# An antibody Fv against ribonuclease P protein component 1

The starting design, an antibody Fv, sat across the strands of ribonuclease P protein component 1 and reached into the acidic loops beside them.

Target sequence: MTDTINMPWISRILHITNSSDPTLEGISGLILNETKKTILIESEGKDLLLAKNIIQFTLDDDDDDEIDGKLVSQRPEDRINKKYRRN

Starting design: VH: QVQLVQSGAEVKKPGASVKVSCKAFGYTFTNYHIHWVRQAPGQGLEWVGWIYAKNGNTRYAQKFQGRVTMTRDTSISTAYMELSRLRSDDTAVYYCARNVGRAPPYGLAYWGQGTMVTVSS VL: DIQMTQSPSSVSASVGDRVTIACQASQSVKIVLNWYQQRPGKAPQLLIYKTSTLHSGVPSRFSGSGSGTDFTLTINSLQPEDFATYYCQQSLRYPQTFGGGTKLEIK

The predicted pose of the binder on its target:
């Protein structure tokens, strides 16, 4: 849902639905950390640092609410409080 | 209304191959992974691998690497698992299953009816 | 590979009882653990995913808890339809692995 974009993301499962780097499509992992421009996930026993601006993704079981990483390139505290337009 | 329908039971000799199909209904096939899980008679569950329907990427458990091939045909919303060089300990019910959500770490919410594969000399 | 150890392997209980089933991972799977119920001759059915999230349609008498390596499925006030085999599964690391199962029998 739209409120997922304003929630804390640590411990949620991220699934990459699209990326400018095609090797990232379909990768999933548990979110360990977030910065302004990156998300760190554990995927397949390894830590993977993802640039937000190259991925589209879903969180947890929110299949209908794809998040465009370019639109969420804020620090976590700023993202949680930011008002986003609904598509 | 999500439904996975598998092909019928198979009897094979050691050394042969088997190909099991799994046709998906009621959802956008290309958005999800299809997992394959097997269960030998009287035994527990064993994960074989998955295929991502969108691009055909696969992940296999290491013990099946080199013997298993997973494919899909997006035009008919169907996933396939082929297991080669069969041995008697490959005798099992083979299930296809889809996750709750798009991500493979989520639980497997929708299961096919299972396909019994019997390997006997 | 991450080994998943379930205990007990079987349990006898009466309708109305409270039952707990334990699942232990050989290394941390954080919170990425799922629970399934399987009745004889049927495919498994998802009960709980991500440790404690009830799948749609699962009765509230089922609950899950834990993190890291130690997880518990609890069934409050057993019903006749709950007599089945239960499996845990870690789905964080590959290969994804299941516990050996816990058979819940009526006594």
């Amino acid at each position: 849902m739209t409120d997922t974009i304003n929630m804390p993301w640590i411990s949620r499962i991220l699934h990459i639905t699209n990326s400018s780097d095609p090797t990232l499509e379909g990768i999933s992992g548990l979110i360990l950390n977030e910065t302004k421009k990156t998300i760190l996930i554990e995927s397949e026993g390894k830590d993977l640092l993802l640039a937000k601006n190259i991925i589209q993704f879903t969180l947890d079981d929110d299949d209908d609410d794809e998040i465009d990483g370019k639109l969420v390139s804020q620090r976590p505290e700023d993202r949680i409080n930011k008002k986003y337009r609904r598509n | 209304q999500v439904q996975l329908v598998q092909s019928g039971a198979e009897v094979k000799k050691p050394g042969a191959s088997v190909k099991v199909s799994c046709k998906a209904f009621g959802y956008t096939f290309t958005n999800y992974h299809i997992h394959w899980v097997r269960q030998a008679p009287g035994q527990g569950l064993e994960w074989v691998g998955w295929i991502y329907a969108k691009n055909g990427n696969t992940r296999y458990a290491q013990k099946f690497q080199g013997r298993v091939t997973m494919t899909r045909d997006t035009s008919i919303s169907t996933a396939y698992m082929e297991l080669s060089r069969l041995r008697s300990d490959d005798t099992a019910v083979y299930y296809c299953a889809r996750n709750v959500g798009r991500a493979p770490p989520y639980g497997l919410a929708y299961w096919g009816q299972g396909t019994m594969v019997t390997v006997s000399s | 590979d991450i080994q998943m150890t379930q205990s007990p392997s079987s349990v006898s209980a009466s309708v109305g009882d409270r039952v707990t089933i334990a699942c232990q991972a050989s290394q941390s799977v954080k919170i990425v653990l799922n629970w399934y119920q399987q009745r004889p001759g049927k495919a498994p059915q998802l009960l709980i995913y991500k440790t404690s999230t009830l799948h749609s349609g699962v009765p509230s008498r089922f609950s899950g808890s834990g993190s890291g390596t130690d997880f518990t499925l609890t069934i409050n006030s057993l019903q006749p339809e709950d007599f089945a085999t239960y499996y845990c599964q870690q789905s964080l690391r590959y290969p994804q692995t299941f516990g050996g199962g816990t058979k819940l029998e009526i006594k």

Numbering runs sequentially along each chain rather than following an antibody scheme. Binder residues are marked heavy or light, and all others belong to the target.

The heavy CDR3 loop lay over target Ile13, His15 and Ser28. Around it, basic side chains met the target's acids: heavy Lys54 paired with Glu25, heavy Arg59 with Glu44, light Lys50 with Asp60, and light Lys30 and light Arg93 with Glu42.

Every structure and effect here was computed, not measured, with outcomes resting on a structure prediction model's score for the interface. Each variant was built on and compared with the best design so far, called the template.

## Heavy Tyr32 to Thr, Lys54 to Ser and Arg59 to Tyr

Heavy Tyr32 hydrogen-bonded to target Asp63, heavy Lys54 engaged Glu25 and the Thr17 backbone, and heavy Arg59 paired with Glu44. Replacing all three was predicted to weaken binding. The complex could not be modelled with confidence, so the loss of two positive charges was only a plausible cause.

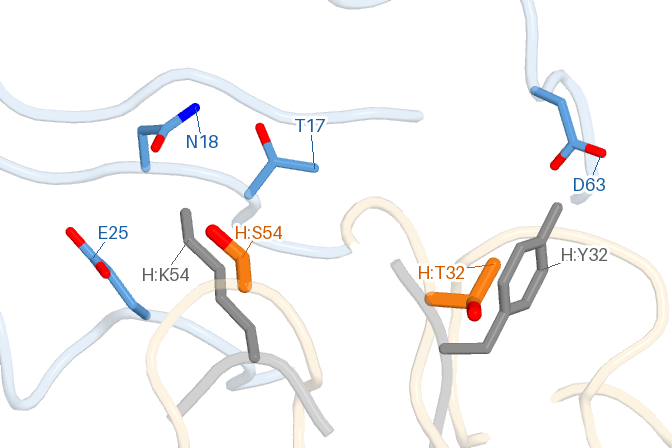
Heavy Lys54 to Ser and Tyr32 to Thr, with old side chains gray, new ones orange, and target Thr17, Glu25 and Asp63 blue. Dashes in these pictures mark polar contacts in a single prediction; the text counts only contacts that most of the models share.

## Heavy Arg102 to Lys and light Val32 to Glu

Heavy Arg102 lay against target His15 and Thr17 while bonding to Asp63 and Glu66, and light Val32 touched Ile13. The predicted loss was large, and no reliable placement emerged. Lysine may have been a poor substitute for arginine's broad polar tip, or glutamate may have been unwelcome beside a hydrophobic residue.

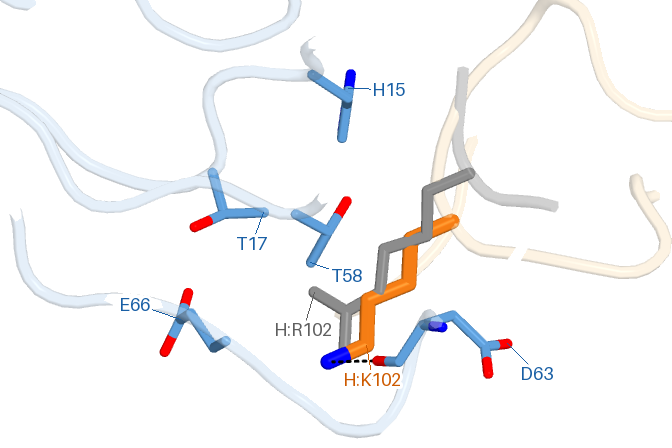
Heavy Arg102 to Lys, near target His15, Thr17, Asp63 and Glu66.

## Heavy Lys54 to Leu

This mutation removed only the amine that reached target Glu25 and the Thr17 backbone. The variant was inferior by the score. Its docking was uncertain, but leucine could supply neither a salt bridge nor a side-chain hydrogen bond, which suggested that those interactions mattered.

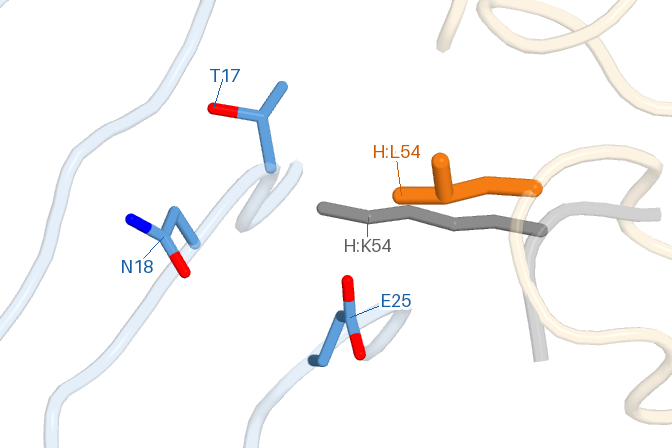
Heavy Lys54 to Leu, beside target Thr17, Asn18 and Glu25.

## Light Tyr94 to Leu

Light Tyr94, in CDR3, rested against target Glu44. With leucine there, the Fv was predicted to bind far more tightly, and this variant became the template.

Leucine still touched Glu44, while new packing appeared elsewhere: heavy Arg59 against Glu44, light Ile31 against Leu30, and light Leu92 against Glu42. The smaller side chain probably let the surrounding loops settle closer to the target.

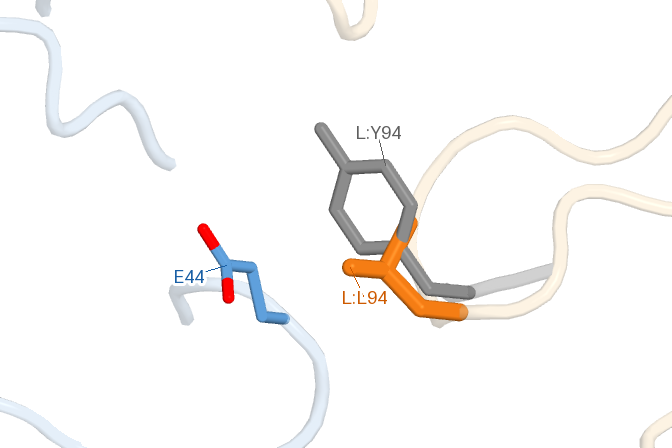
Light Tyr94 to Leu, next to target Glu44.

## Heavy Asn31 to Ser, Tyr52 to Phe and Ala103 to Arg

Heavy Asn31 grazed target His15, heavy Tyr52 covered His15, Glu25 and Gly26, and heavy Ala103 lightly met Ile13, His15 and Ser28. Together the mutations were predicted to be very harmful.

Heavy Arg103 made extensive contacts, including a salt bridge to Asp63. However, heavy Phe52 kept only Gly26, heavy Ser31 had no stable partner, and heavy Tyr32 and heavy Lys54 lost hydrogen bonds. The bulky arginine may have gained its contacts at its neighbours' expense, although its effect was not isolated.

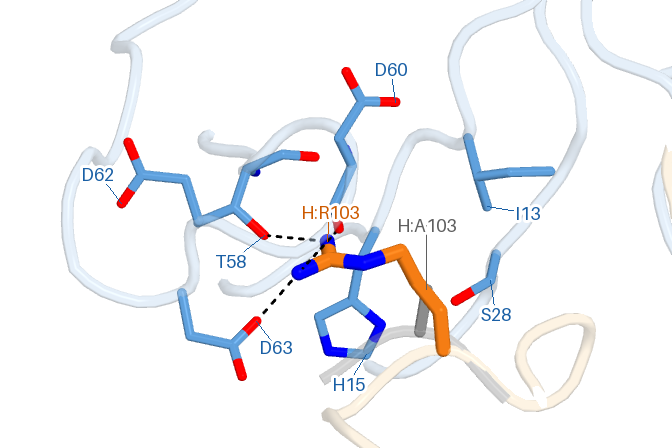
Heavy Ala103 to Arg, among target Ile13, His15, Ser28, Thr58, Asp60 and Asp63.

## Heavy Asn31 to His

Heavy Asn31 had only a glancing contact with target His15. Histidine was predicted to be harmless but no improvement, so the template stayed. The new ring skimmed His15 just as lightly, consistent with a position that contributed little.

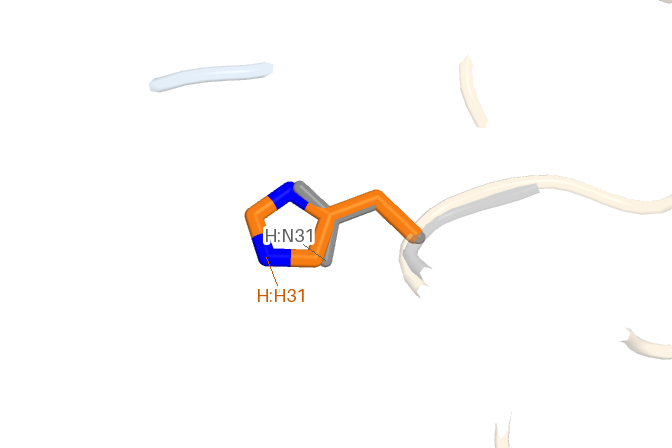
Heavy Asn31 to His, with no target residue near enough to draw.

## Heavy Arg59 to Met, heavy Arg102 to Thr and light Ile31 to Trp

Heavy Arg59 paired with target Glu44, heavy Arg102 spanned His15, Thr17 and Asp63, and light Ile31 touched Leu30. This combination brought a large predicted loss.

Heavy Met59 let go of the target, and heavy Thr102 bonded to Thr58 and Asp63 but left His15 and Thr17. Light Trp31 spread over Ser11, Ile13 and Leu30 while nearby light-chain contacts fell away. Either the missing arginines or crowding by tryptophan could have been responsible.

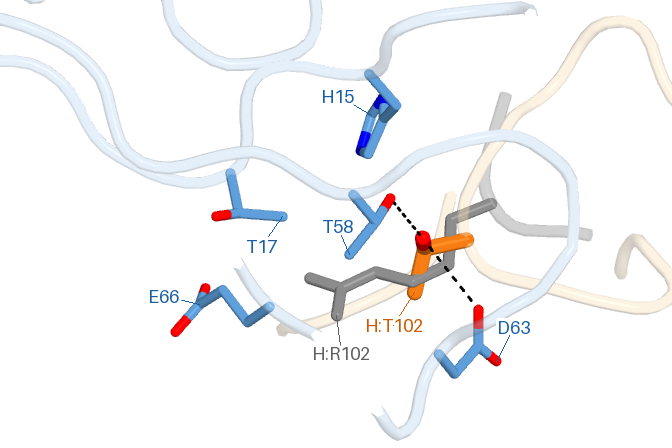
Heavy Arg102 to Thr, with target His15, Thr17, Thr58 and Asp63.

## Heavy Lys54 to His, heavy Arg59 to Gly and light Leu94 to Arg

Heavy Lys54 formed a salt bridge with target Glu25, while heavy Arg59 and light Leu94 shared Glu44. By the score, the variant was far inferior.

Heavy His54 kept only a hydrogen bond to Glu25, and heavy Gly59 made no lasting contact. Light Arg94 took over the salt bridge to Glu44, but supplying that charge from the other chain apparently could not make up for the combined changes.

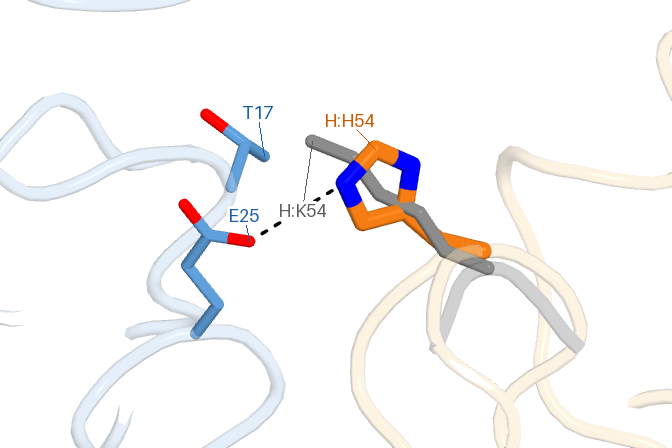
Heavy Lys54 to His, beside target Thr17 and Glu25.

## Light Lys50 to Trp

Light Lys50 linked target Asp60 and the Ser11 backbone. This single mutation was predicted to weaken binding greatly. Tryptophan lay against Ile13 and Asp60 without either polar link, and heavy Tyr106 lost its Ile13 packing and its hydrogen bond to Asp60. The site seemed to need a slender, positive side chain that left room for heavy CDR3.

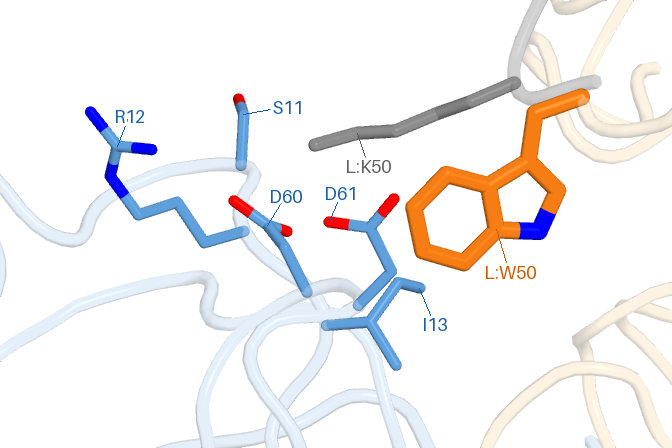
Light Lys50 to Trp, near target Ser11, Ile13 and Asp60.

## Heavy Tyr32 to Asp and light Leu92 to Asn

Heavy Tyr32 hydrogen-bonded to target Asp63, and light Leu92 leaned on Glu42. The variant was predicted to bind more weakly. Heavy Asp32 found no steady partner, perhaps because Asp63 repelled it, while light Asn92 only brushed Glu42, Glu44 and Gly45. Either change could have accounted for the decline.

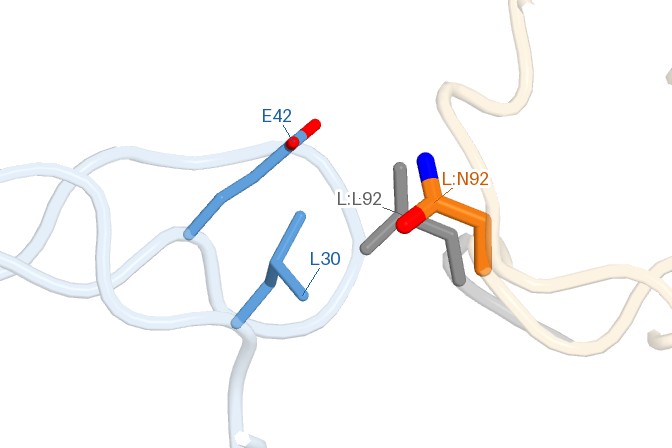
Light Leu92 to Asn, with target Leu30 and Glu42.

## Heavy Asn31 to Ile and light Leu94 to Tyr

Heavy Asn31 scarcely reached target His15, and light Leu94 sat against Glu44. A large predicted loss followed their replacement. Heavy Ile31 made no consistent contact, and although light Tyr94 still met Glu44, light Ile31 came away from Leu30. Given the earlier single mutation at light 94, the returning tyrosine was the likelier cause.

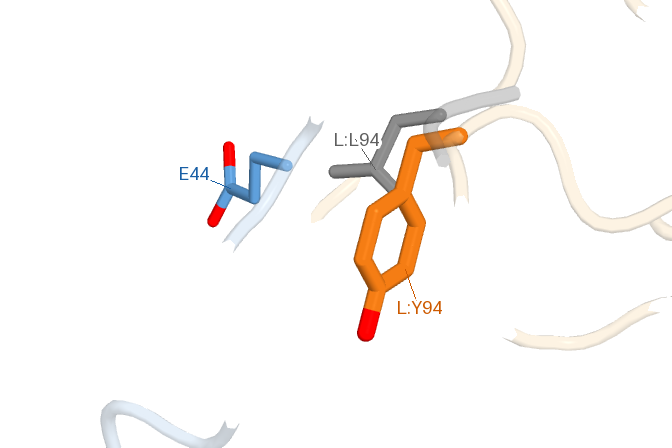
Light Leu94 to Tyr, beside target Glu44.

## Heavy His33 to Tyr, Pro104 to Ser and Pro105 to Leu

Heavy His33 grazed target His15 and Gly26, heavy Pro104 grazed His15 and Ser28, and heavy Pro105 rested on Ile13 and Ser28. The mutations were predicted to strengthen binding, and all three entered the template.

Heavy Tyr33 hydrogen-bonded to the Gly26 backbone, the backbone of heavy Ser104 bonded to Ser28, and heavy Leu105 extended the packing to Gly29 and Leu30. Heavy Tyr52 also gained a hydrogen bond to His15. Turning loose contacts into hydrogen bonds probably helped, though no single mutation could take the credit.

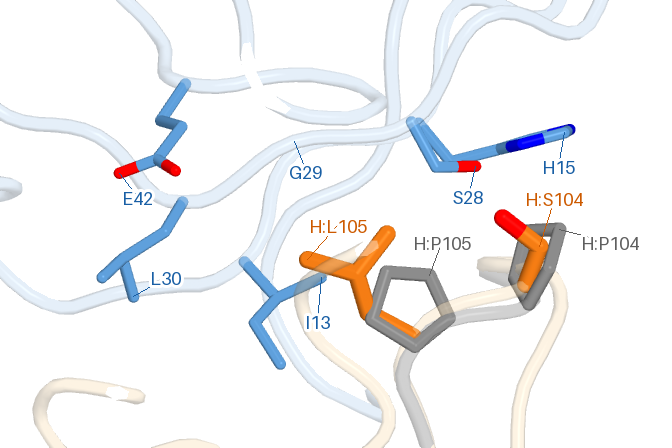
Heavy Pro105 to Leu and Pro104 to Ser, over target Ile13, His15, Ser28, Gly29 and Leu30.

## Heavy Tyr33 to Ile

Heavy Tyr33 held a hydrogen bond to the backbone of target Gly26. Isoleucine was predicted to be harmful. It merely skirted His15 and Gly26, and heavy Tyr52 lost its bond to His15, although heavy Asn55's neighbour in CDR2, heavy Asn57, gained one to the Glu25 backbone. Tyrosine's reach and hydroxyl appeared to provide what neither isoleucine nor the earlier histidine did.

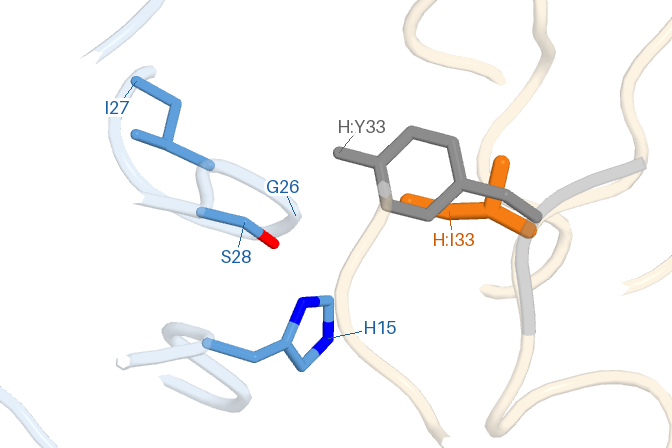
Heavy Tyr33 to Ile, near target His15, Gly26 and Ser28.

## Light Val32 to Tyr and Leu92 to Tyr

In this template, light Val32 touched target Leu30 and light Leu92 touched Glu42. With two tyrosines, the Fv was predicted to bind much more weakly.

Light Tyr32 reached Ile13 and light Tyr92 hydrogen-bonded to Glu42, but heavy Lys54, heavy Arg59 and heavy Leu105 each lost packing. The larger rings may have propped the heavy chain away from the target.

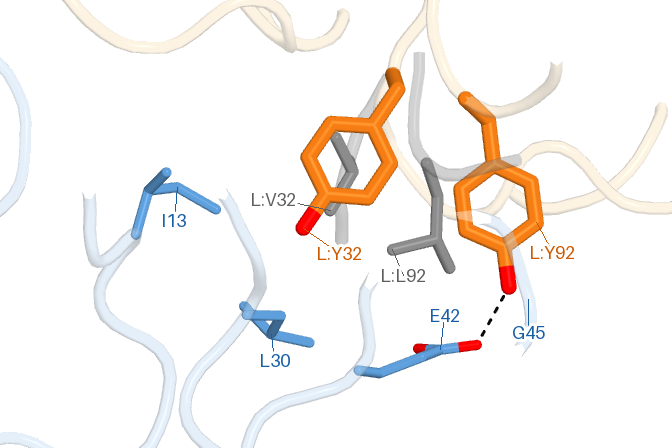
Light Leu92 to Tyr and Val32 to Tyr, with target Ile13, Leu30, Glu42 and Gly45.

## Heavy Ser104 to Pro and light Leu94 to Tyr

Heavy Ser104 bonded through its backbone to target Ser28, and light Leu94 contacted Glu44. Restoring both starting residues gave a variant far inferior by the score.

Proline, which has no backbone NH, lost the Ser28 bond. Tyrosine still touched Glu44, but heavy Arg59 no longer packed there, and heavy Tyr52 and heavy Leu105 also lost contacts. This fitted the earlier cost of tyrosine at light 94, leaving proline's share unresolved.

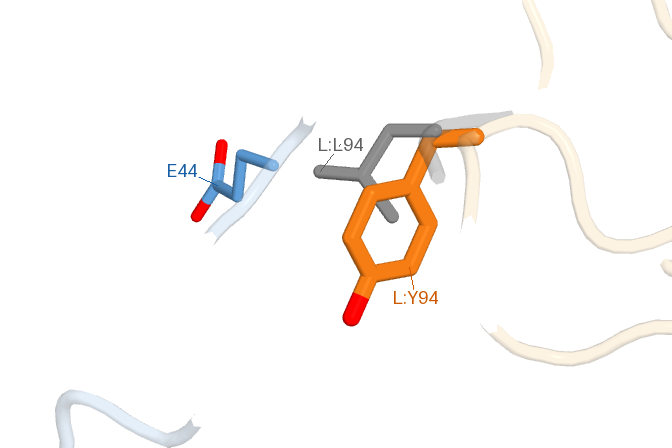
Light Leu94 to Tyr, against target Glu44.

## Heavy Leu105 to Pro and Tyr106 to Leu

Heavy Leu105 covered target Ile13 and Ser28 through Leu30, while heavy Tyr106 touched Ile13 and hydrogen-bonded to Asp60 and Asp61. The pair yielded a predicted gain and was carried forward.

Heavy Pro105 retained Ile13 and Ser28, and heavy Leu106 met Ile13 and Asp60 without hydrogen bonds. Light Ile31 picked up Ser11, while heavy Arg102 lost its salt bridge to Glu66. These mostly reduced contacts did not explain the improvement.

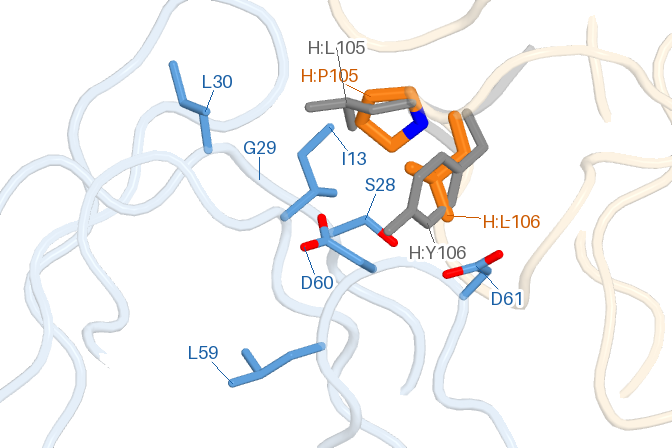
Heavy Tyr106 to Leu and Leu105 to Pro, near target Ile13, Ser28, Leu30, Asp60 and Asp61.

## The final design: heavy Tyr33, Ser104 and Leu106 with light Leu94

That last template was the best overall, far superior to the start by the score and with a confidently predicted interface. It carried heavy His33 to Tyr, heavy Pro104 to Ser, heavy Tyr106 to Leu and light Tyr94 to Leu.

Final design: VH: QVQLVQSGAEVKKPGASVKVSCKAFGYTFTNYYIHWVRQAPGQGLEWVGWIYAKNGNTRYAQKFQGRVTMTRDTSISTAYMELSRLRSDDTAVYYCARNVGRASPLGLAYWGQGTMVTVSS VL: DIQMTQSPSSVSASVGDRVTIACQASQSVKIVLNWYQQRPGKAPQLLIYKTSTLHSGVPSRFSGSGSGTDFTLTINSLQPEDFATYYCQQSLRLPQTFGGGTKLEIK

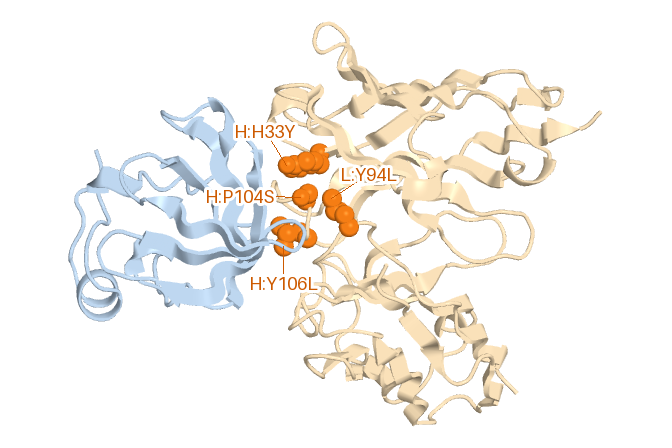
The final complex, with the target pale blue, the binder pale orange, and side chains that differ from the start as orange spheres.

The predictions favored a binder that covered the target's strands and met the surrounding acids with positive charge. Light Lys50 at Asp60 and heavy Lys54 at Glu25 had the most direct support, from single mutations. Heavy Arg59 at Glu44, and heavy Arg102 and heavy Tyr32 at Asp63, were changed only in combinations, all predicted losses. Light Lys30 and light Arg93 held Glu42 but were never varied.

In the centre, the predictions favored tyrosine at heavy 33 to reach the Gly26 backbone. The best design also had heavy Tyr52 and a small heavy Ala103 against His15, a backbone hydrogen bond from heavy Ser104 to Ser28, and nonpolar heavy Pro105 and heavy Leu106 over Ile13. Beside Glu44, leucine was strongly preferred to tyrosine at light 94.

They disfavored stripping away the basic side chains, and variants that put acids at heavy 32 or light 32 fared poorly. So did those with bulkier residues at heavy 103 or light 31, 32, 50, 92 and 94, though most of these were tested in groups. A large side chain often made new contacts while its neighbours lost theirs, and the predictions tended to favor residues that left room for both chains to sit closely on the target.